Student: The target is a DUF503 domain-containing protein from an unclassified Fusibacter. Its sequence: MEEDLMTIAVMTVILYTPMCHDLKCKRRIVKSTKDKLSGHFNVSVAECDYHEDYHRALIGIAMIGSDARYLEAKIQTVINFLEKTVTVDFDIVEQTIEKW

The starting antibody Fv: VH: QVQLVQSGAEVKKPGSSVKVSCKASGGSFNVDAVSWVRQAPGQGLEWMGGIFFVRGVANYAQKFQGRVTITADESTSTAYMELSSLRSEDTAVYYCARRLPRGPRVRYLDVWGQGTMVTVSS VL: QSVLTQPPSVSGAPGQRVTISCTGGNSNSEGGNYVHWYQQLPGAAPKLLIYGDDQRPSGVPDRFSGSQSGTSASLAITGLQADDEADYYCQSSDVFKRIMFFGGGTQLTVL

Predicted starting complex, target first:
């Protein structure tokens, strides 16, 4: 009923880009992934690690809501979207839901 | 070719702890995630937990939560599993295994260590 | 809690076909997960046999095959050989809980 607390979900995704021979190739894949996520969901997306590695990237995804169950469902929707649209192997490294 | 080499067999007393190591050789960047699986004598395989080397993010089977700690050292391509408050039921072979990163729904273990026998007896 | 159920044992004669079932699994309402299979020969570490329901790693003979229907998975072994006598485990995972789990194992005896 009255949940005044802000709830935050954070998810980190590792992308594997073994076909890339330079950073420009990897960064194009990262940009495409970020653009698809931001275009389809109300989320904040950033490359968080492996900036100098052209064979992998760590992507952070964050979202805010008033309700943890809503954010759990949204995380599942984001994962399903990634499975359908990302053309490289990937996995979910971490996901958390925290009240503020 | 990636190989996982584990530390040697150990004999422990009840109430003590054991720490088993698992070192990847033959390509450190080919091992981003490791799981630990144990097998008591005459029993089946039991997943204990796993870790991503990136950020050292570990997760555990509920049965072992609070007794197991899994860590990794990316610089040496080595994972560790520490099991505390040992009981005789913890007598088992402990395996480490590489999780091949094919996707969140395709999590399988393609390379296995040789196993480490841990015997808990008084 | 997800549970994979396997028969405790199966048997067959040389040259025959056997199947090992693996039923149950992760909640499909939270996204279905693939089933993987491992062979464990006596005294050895487990070895990956089938991944992604039906994919064979390099070096695994095509007489080993996997299939899946609903919440049930199956490992088939044709042309049964004495060297196939081993324990077989199915394995799956839960994406959202980030856990993996094995079936109880099936002891295959070649008569």
């Amino acid at each position: 009923m009255e949940e005044d607390l802000m709830t935050i979900a954070v998810m980190t995704v590792i992308l594997y880009t073994p076909m890339c021979h330079d950073l420009k190739c990897k960064r194009r894949i990262v940009k495409s992934t970020k653009d698809k996520l931001s275009g389809h969901f109300n989320v904040s997306v950033a490359e968080c690690d492996y900036h100098e590695d052209y064979h992998r990237a760590l992507i952070g995804i964050a979202m805010i809501g008033s309700d943890a169950r809503y954010l759990e469902a949204k995380i599942q929707t984001v994962i399903n979207f990634l499975e359908k649209t990302v053309t490289v192997d990937f996995d979910i490294v971490e996901q958390t839901i925290e009240k503020w | 070719q990636v190989q996982l080499v584990q530390s040697g067999a150990e004999v422990k007393k009840p109430g003590s702890s054991v720490k088993v190591s698992c070192k990847a050789s033959g390509g450190s960047f080919n091992v981003d995630a490791v799981s630990w699986v144990r097998q008591a004598p005459g029993q089946g395989l039991e997943w204990m937990g796993g870790i991503f080397f990136v950020r050292g993010v570990a997760n555990y089977a509920q049965k072992f939560q609070g007794r197991v700690t899994i860590t990794a050292d990316e610089s040496t391509s080595t994972a560790y599993m520490e099991l505390s408050s040992l009981r005789s039921e913890d007598t088992a072979v402990y395996y480490c295994a590489r999780r091949l990163p094919r996707g969140p729904r395709v999590r399988y273990l393609d390379v296995w260590g040789q196993g480490t026998m841990v015997t808990v007896s008084s | 809690q997800s549970v994979l159920t396997q028969p405790p044992s199966v048997s067959g004669a040389p040259g025959q076909r056997v199947t090992i079932s693996c039923t149950g699994g992760n909640s499909n309402s939270e996204g279905g997960n693939y089933v993987h299979w491992y062979q464990q020969l006596p005294g050895a570490a487990p070895k990956l046999l089938i991944y992604g329901d039906d994919q064979r790693p390099s070096g695994v003979p095509d007489r080993f095959s996997g299939s899946q229907s609903g919440t049930s998975a199956s490992l088939a072994i044709t042309g049964l050989q004495a060297d196939d006598e081993a324990d077989y485990y199915c394995q799956s995972s839960d994406v959202f809980k980030r856990i993996m789990f094995f079936g109880g194992g099936t002891q295959l005896t070649v008569l």

Tutor: All structures and outcomes here are computer predictions, not laboratory measurements.

Student: Numbering each chain sequentially, what does VH R55L do?

Tutor: It comes out behind the starting design in the prediction. In CDR-H2, VH R55 forms a salt bridge with target E94. Leucine cannot make that charge pair, and the model finds no reliable placement for the variant. The start remains our template, the best design so far.

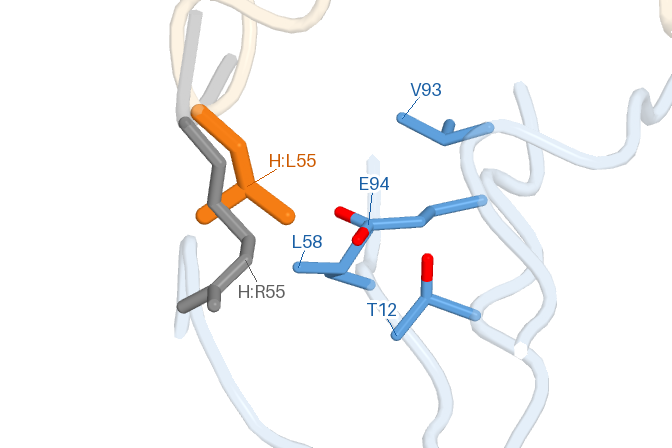
VH R55L near target L58, V93 and E94, with the old side chain gray, the new one orange and target residues blue. Throughout, dashed lines are the polar contacts of just the one model drawn; the text follows the consensus of the predictions, so the two can differ.

Student: What about VH R102F, in CDR-H3?

Tutor: The prediction puts it behind the template. The arginine pairs with D89 in a target loop, whereas phenylalanine merely rests against it. A greasy ring is probably a poor partner for a carboxylate.

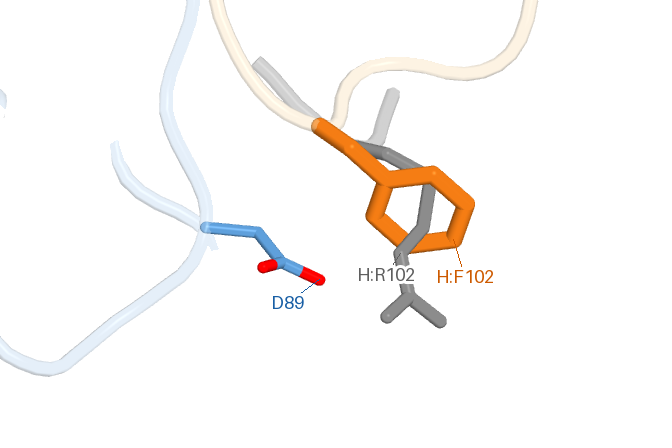
VH R102F beside target D89.

Student: And VH V54I together with VL E30Y?

Tutor: They come out about level, so the template stays. Isoleucine keeps valine's contacts with target Y50 and V93 and also reaches L58. In CDR-L1, tyrosine lies against target Q76, which glutamate only grazed. Extra contact brings no clear predicted gain here.

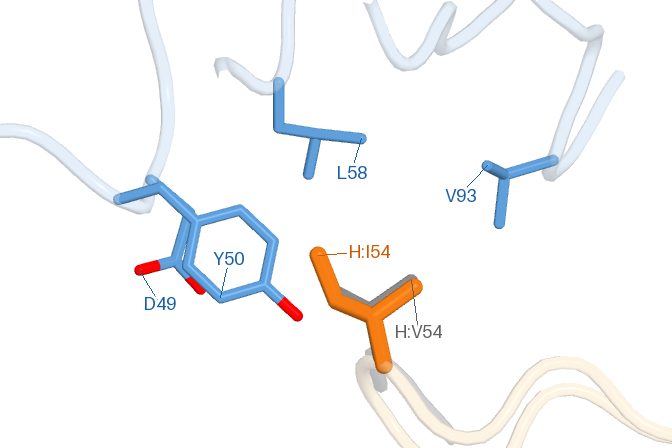
VH V54I among target D49, Y50, L58 and V93.

Student: How does VH R55Q fare?

Tutor: It falls behind in the prediction, with no dependable binding mode. Glutamine is polar and can form hydrogen bonds, but it is shorter than arginine and neutral. Polarity alone apparently cannot replace the salt bridge to target E94.

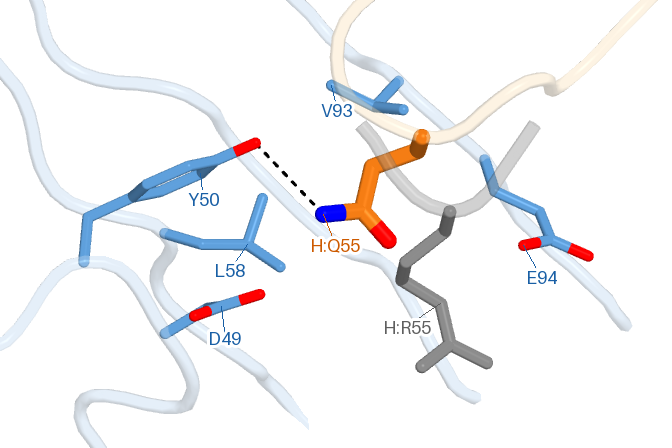
VH R55Q near target Y50, L58, V93 and E94.

Student: What happens with VH F52M/R99K?

Tutor: The prediction barely moves, and neither edit is kept. In CDR-H2, phenylalanine covers target D91, I92 and V93, while methionine touches only V93. In CDR-H3, lysine preserves arginine's salt bridge to target D91. Keeping the positive charge and some hydrophobic contact seems sufficient.

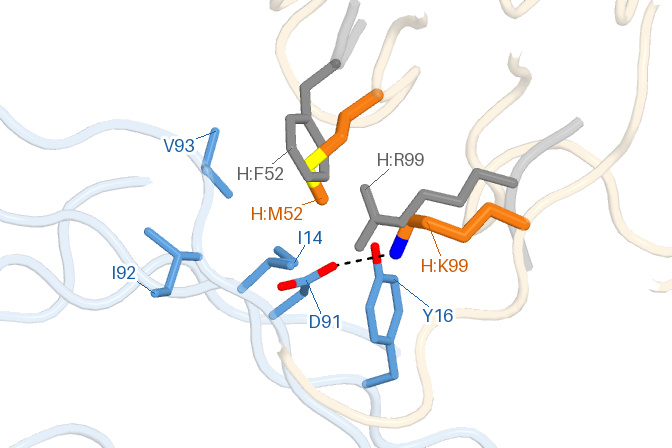
VH F52M/R99K near target Y16, D91, I92 and V93.

Student: And VH R105M?

Tutor: That comes out behind, and its predicted placement is uncertain. This CDR-H3 arginine faces a target helix, hydrogen bonding to N80 and forming a salt bridge with E83 while lying against it. Methionine offers a long chain without the charged tip, so the tip probably matters.

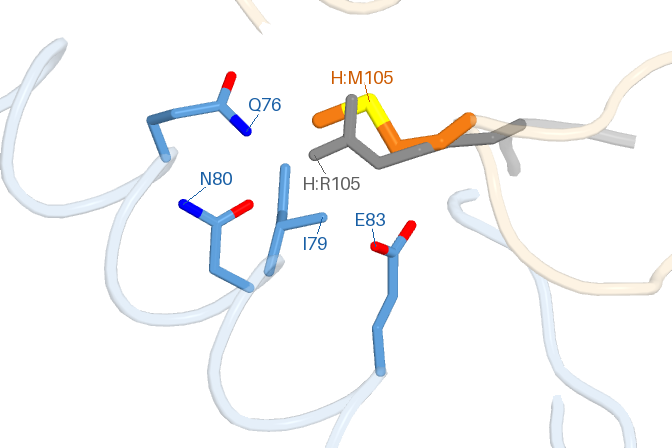
VH R105M facing target Q76, I79, N80 and E83.

Student: Take VH F29Y/F52N with VL R98E.

Tutor: This variant lands far behind in the prediction, without a trustworthy pose. VH F29, in CDR-H1, has no consistent target contact in the template. VH F52N removes the ring covering target D91 to V93. VL R98, in CDR-L3, hydrogen bonds to the backbone of target V93, and glutamate would swap that donor for a negative charge near an acidic strand. The blame cannot be assigned to one edit.

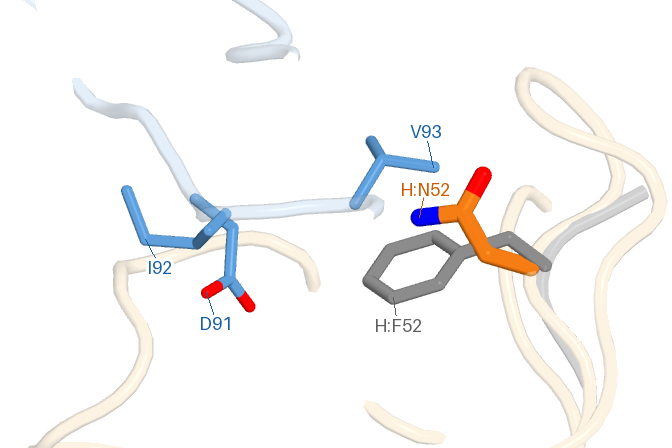
VH F52N near target D91, I92 and V93, with the variant laid onto the template's pose.

Student: What of VH V57P/G103T with VL F96K?

Tutor: They come out far behind, and the model cannot settle on a complex. VH V57, in CDR-H2, sits against target V93, and VH G103, in CDR-H3, makes a backbone hydrogen bond with target F90. Proline restricts the backbone and threonine adds a branch, so either might distort its loop. VL F96, in CDR-L3, only brushes target Q76 and Q95, though lysine there could also contribute.

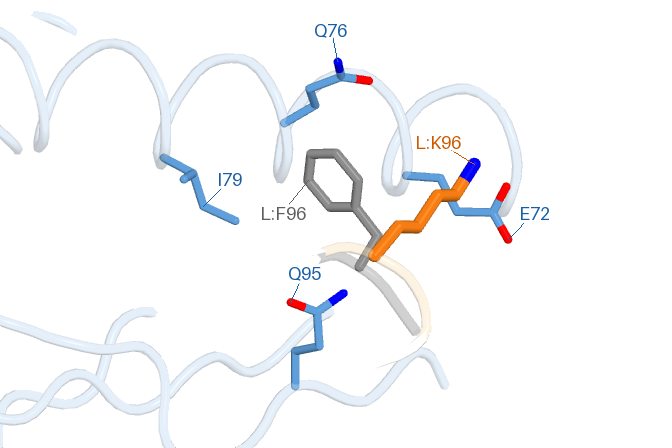
VL F96K near target E72, Q76, I79 and Q95, with the variant laid onto the template's pose.

Student: How about VH F52H/P104N/R105Y?

Tutor: In the prediction it finishes behind the template. Histidine gains a hydrogen bond to target D91 and still touches V93. But the CDR-H3 proline nestles against target I79, F90 and I92, and asparagine keeps only I92. Tyrosine leans on target E83 without arginine's salt bridge or its bond to N80. Those losses plausibly outweigh the new bond.

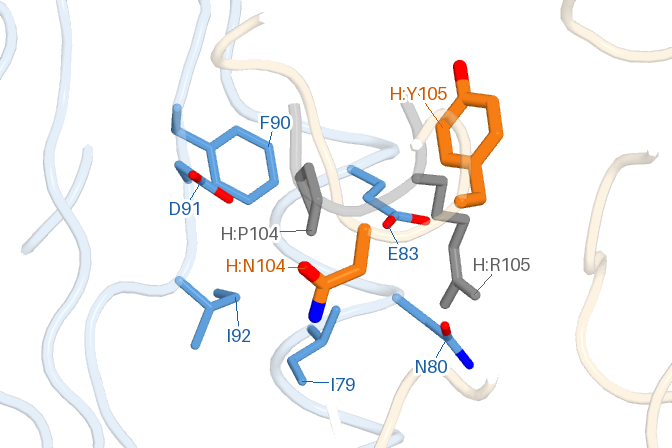
VH P104N/R105Y near target I79, N80, E83, F90 and I92.

Student: And VH F52W/R99S/G103L?

Tutor: Far behind is where the prediction places it, with no convincing pose. Serine gives up the salt bridge to target D91. Tryptophan enlarges the ring over target V93, and leucine adds bulk where the loop meets the backbone of target F90. Lost charge, crowding or both could be responsible.

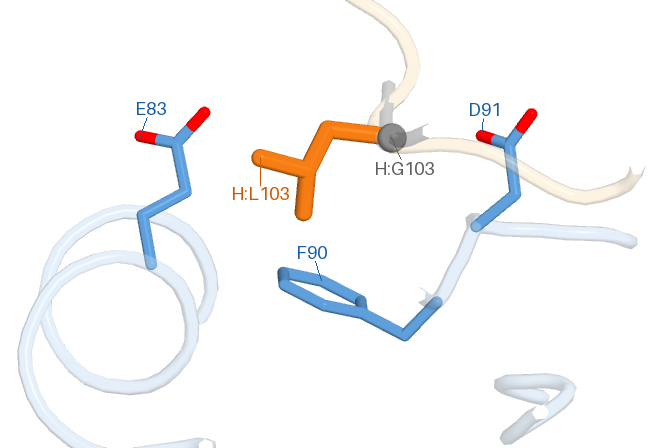
VH G103L near target E83, F90 and D91, with the variant laid onto the template's pose.

Student: What does VH R55F give?

Tutor: It comes out far behind, and the predicted docking is unreliable. Leucine, glutamine and phenylalanine all remove the charge that pairs with target E94, and all lose ground. The rigid ring may also fit poorly, which could explain its larger drop.

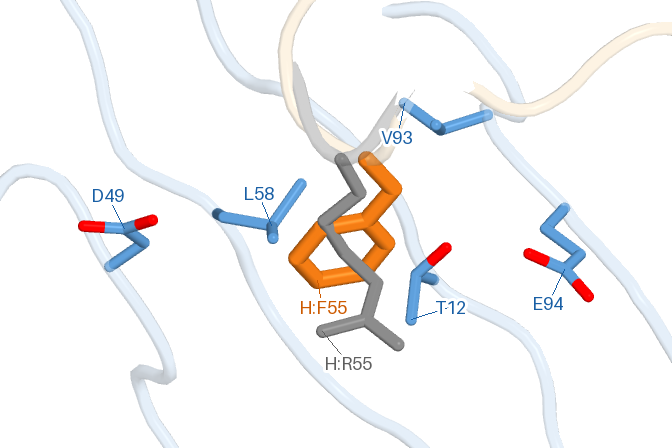
VH R55F near target D49, L58, V93 and E94.

Student: And VH R99E/R102L?

Tutor: The pair trails far behind in the prediction and has no well-defined pose. The salt bridges to target D91 and D89 both become impossible, and glutamate would put a negative charge facing D91. Repulsion probably compounds the lost attraction.

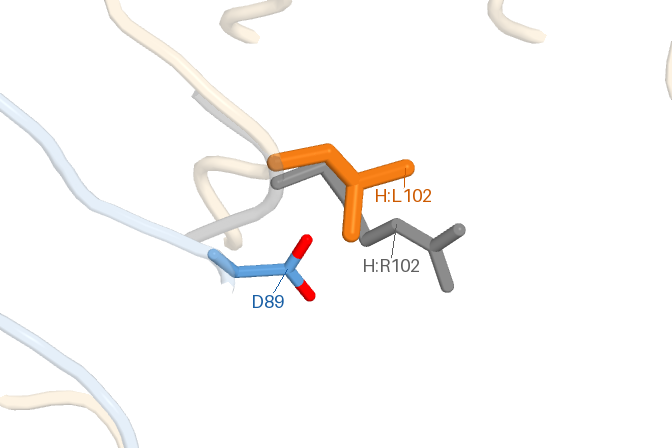
VH R102L beside target D89.

Student: Consider VH P104V/R107H with VL F96H.

Tutor: That comes out roughly even, leaving the start as the template. Valine keeps proline's contacts with target I79, F90 and I92 and adds E83. In CDR-H3, VH R107 has a salt bridge to target D91 and a hydrogen bond to the I92 backbone; histidine instead touches and hydrogen bonds to D91. The VL histidine stays peripheral. Elsewhere, VH V54 reaches target L58, while VH G103 loses its bond to target F90. Gains and losses may cancel.

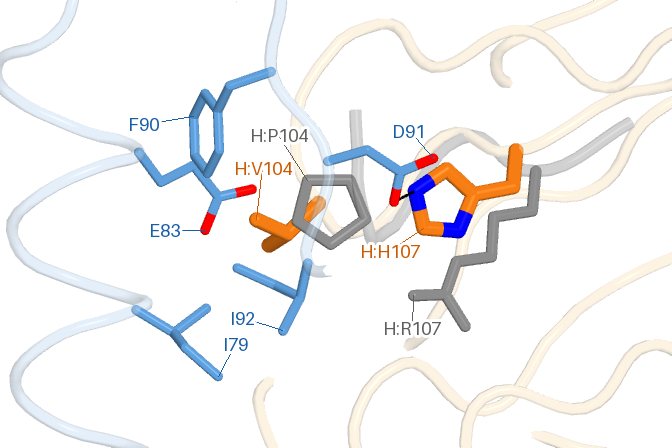
VH P104V/R107H near target I79, E83, F90, D91 and I92.

Student: What about VH F52L/V54Y?

Tutor: The prediction leaves it far behind, unable to place it with confidence. Leucine replaces the ring over target D91 to V93, and tyrosine is much larger than the valine between target Y50 and V93. Methionine and isoleucine are tolerated at these respective positions in other steps, so crowding by tyrosine is plausible, though not isolated.

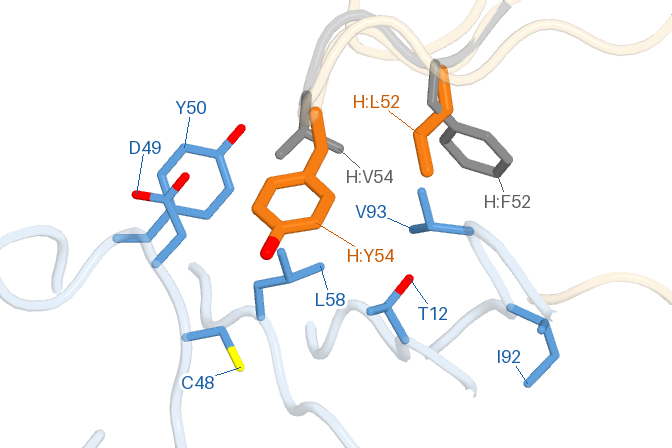
VH F52L/V54Y near target Y50, L58, I92 and V93, with the variant laid onto the template's pose.

Student: How does VH D32E/R102K/G103S do?

Tutor: It comes out ahead in the prediction and becomes the template. In CDR-H1, aspartate has a hydrogen bond to target Y16 and a salt bridge to R56; glutamate instead rests on Y16, near the like charge of target D91. Lysine loses the salt bridge to target D89 but takes over the backbone bond to F90, while serine only skims target E83, F90 and D91. VH R55 also gains contact with target L58. These contacts do not readily explain the gain, and no single edit can be credited.

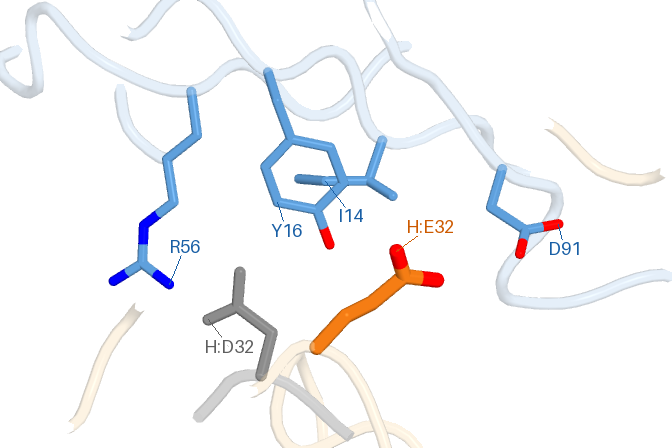
VH D32E near target I14, Y16, R56 and D91.

Student: And VH P101A on that template?

Tutor: This one moves far ahead in the prediction and is carried forward. The CDR-H3 proline lies against target Y16, while alanine lies against D91. VH K102 now touches target D89 and VH V54 shifts from target I14 to V93, while VH R55 leaves target L58. Removing proline's ring may let the loop settle better along the target strand.

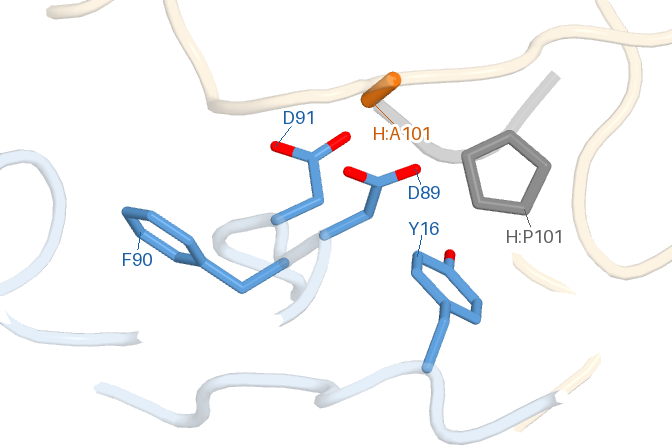
VH P101A near target Y16, D89, F90 and D91.

Student: What about VH E32D with VL F96L?

Tutor: Together they come out ahead in the prediction, giving a new template. In the previous one, VH E32 touches target Y16 and has a salt bridge to R56. Restoring aspartate gives up that bridge but recovers the hydrogen bond to Y16. The VL phenylalanine sits against target E72, whereas leucine lightly brushes target I75, Q76, I79, I92 and Q95. VH R99 gains a hydrogen bond to target Y16, and VH R107 loses its bond to the target I92 backbone. Better bonding around Y16 may help, but either edit could account for the gain.

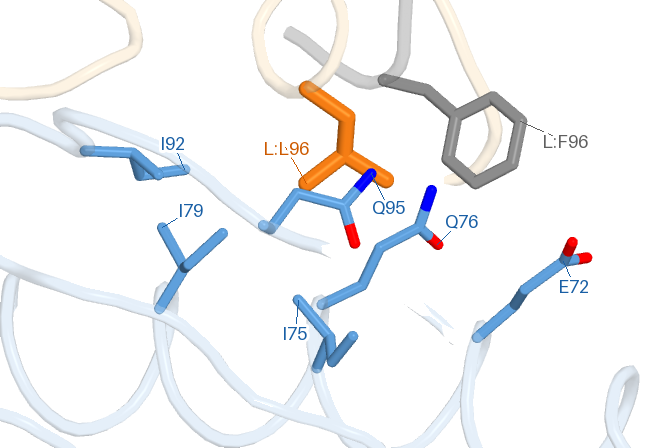
VL F96L near target E72, I75, Q76, I79, I92 and Q95.

Student: And VH S103R?

Tutor: It drops far behind in the prediction, so serine stays. By now serine hydrogen bonds to target E83 and, through its backbone, to F90. Arginine still touches F90 but loses both bonds, reaching the backbone of target V86 instead. VH P104 loses contact with target I79 and D91, and VH R99 loses its bond to Y16. VH D32 regains its bridge to target R56 and VL R98 touches target E94, apparently without compensating. The long side chain probably displaces the loop.

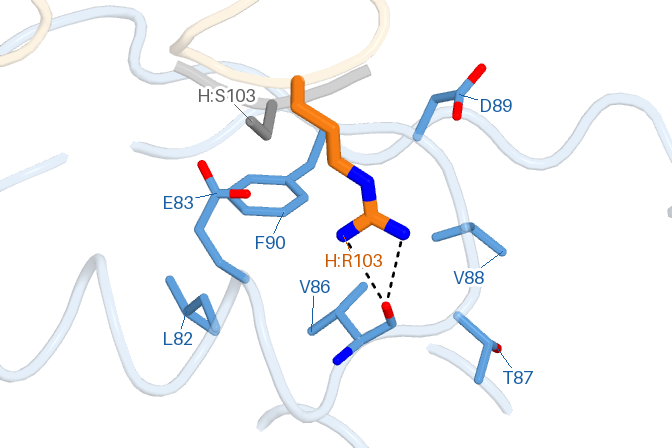
VH S103R near target E83, V86, D89 and F90.

Student: Which design is best overall?

Tutor: The one carrying VH P101A/R102K/G103S and VL F96L, with VH D32 restored. It comes out far ahead of the start in the prediction, with a confidently modelled interface. Its sequence: VH: QVQLVQSGAEVKKPGSSVKVSCKASGGSFNVDAVSWVRQAPGQGLEWMGGIFFVRGVANYAQKFQGRVTITADESTSTAYMELSSLRSEDTAVYYCARRLAKSPRVRYLDVWGQGTMVTVSS VL: QSVLTQPPSVSGAPGQRVTISCTGGNSNSEGGNYVHWYQQLPGAAPKLLIYGDDQRPSGVPDRFSGSQSGTSASLAITGLQADDEADYYCQSSDVLKRIMFFGGGTQLTVL

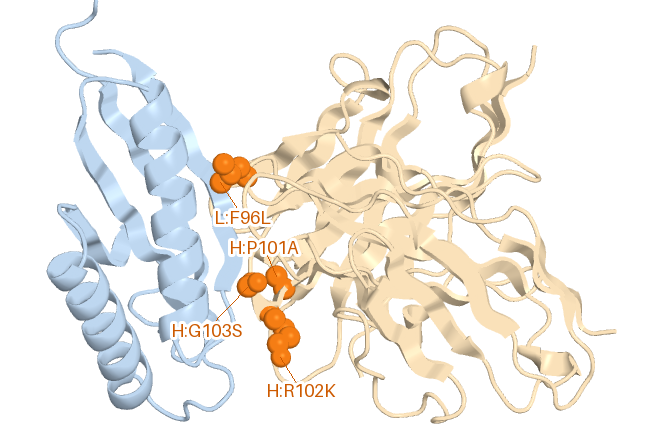
The final complex, with the target pale blue, the binder pale orange and side chains that differ from the start as orange spheres.

Student: So what does this target want from a binder?

Tutor: The predictions favor positive charges facing its acidic residues: VH R99 and R107 at target D91, and VH R105 at E83. They also favor arginine at VH 55 in the starting design, although it has no steady contact in the final one. Lysine appears acceptable at VH 99 and 102.

They favor CDR-H3 lying close along the target strand, with alanine at VH 101, a small residue at 103 and backbone bonds to target F90. VH 104 suits a compact nonpolar side chain against target I79, F90 and I92, while moderately sized hydrophobic residues at VH 52, 54 and 57 cover target V93. Around this core, VH D32 bonds to target Y16, framework VH E74 pairs with target R56, and VL R98 bonds to the target V93 backbone.

The predictions disfavor neutral replacements at VH 55 and 105, greasy ones at 102, and bulk at 103. With less certainty, since those edits come in combinations, they also argue against a large ring at VH 54 and acidic residues at VH 99 or VL 98.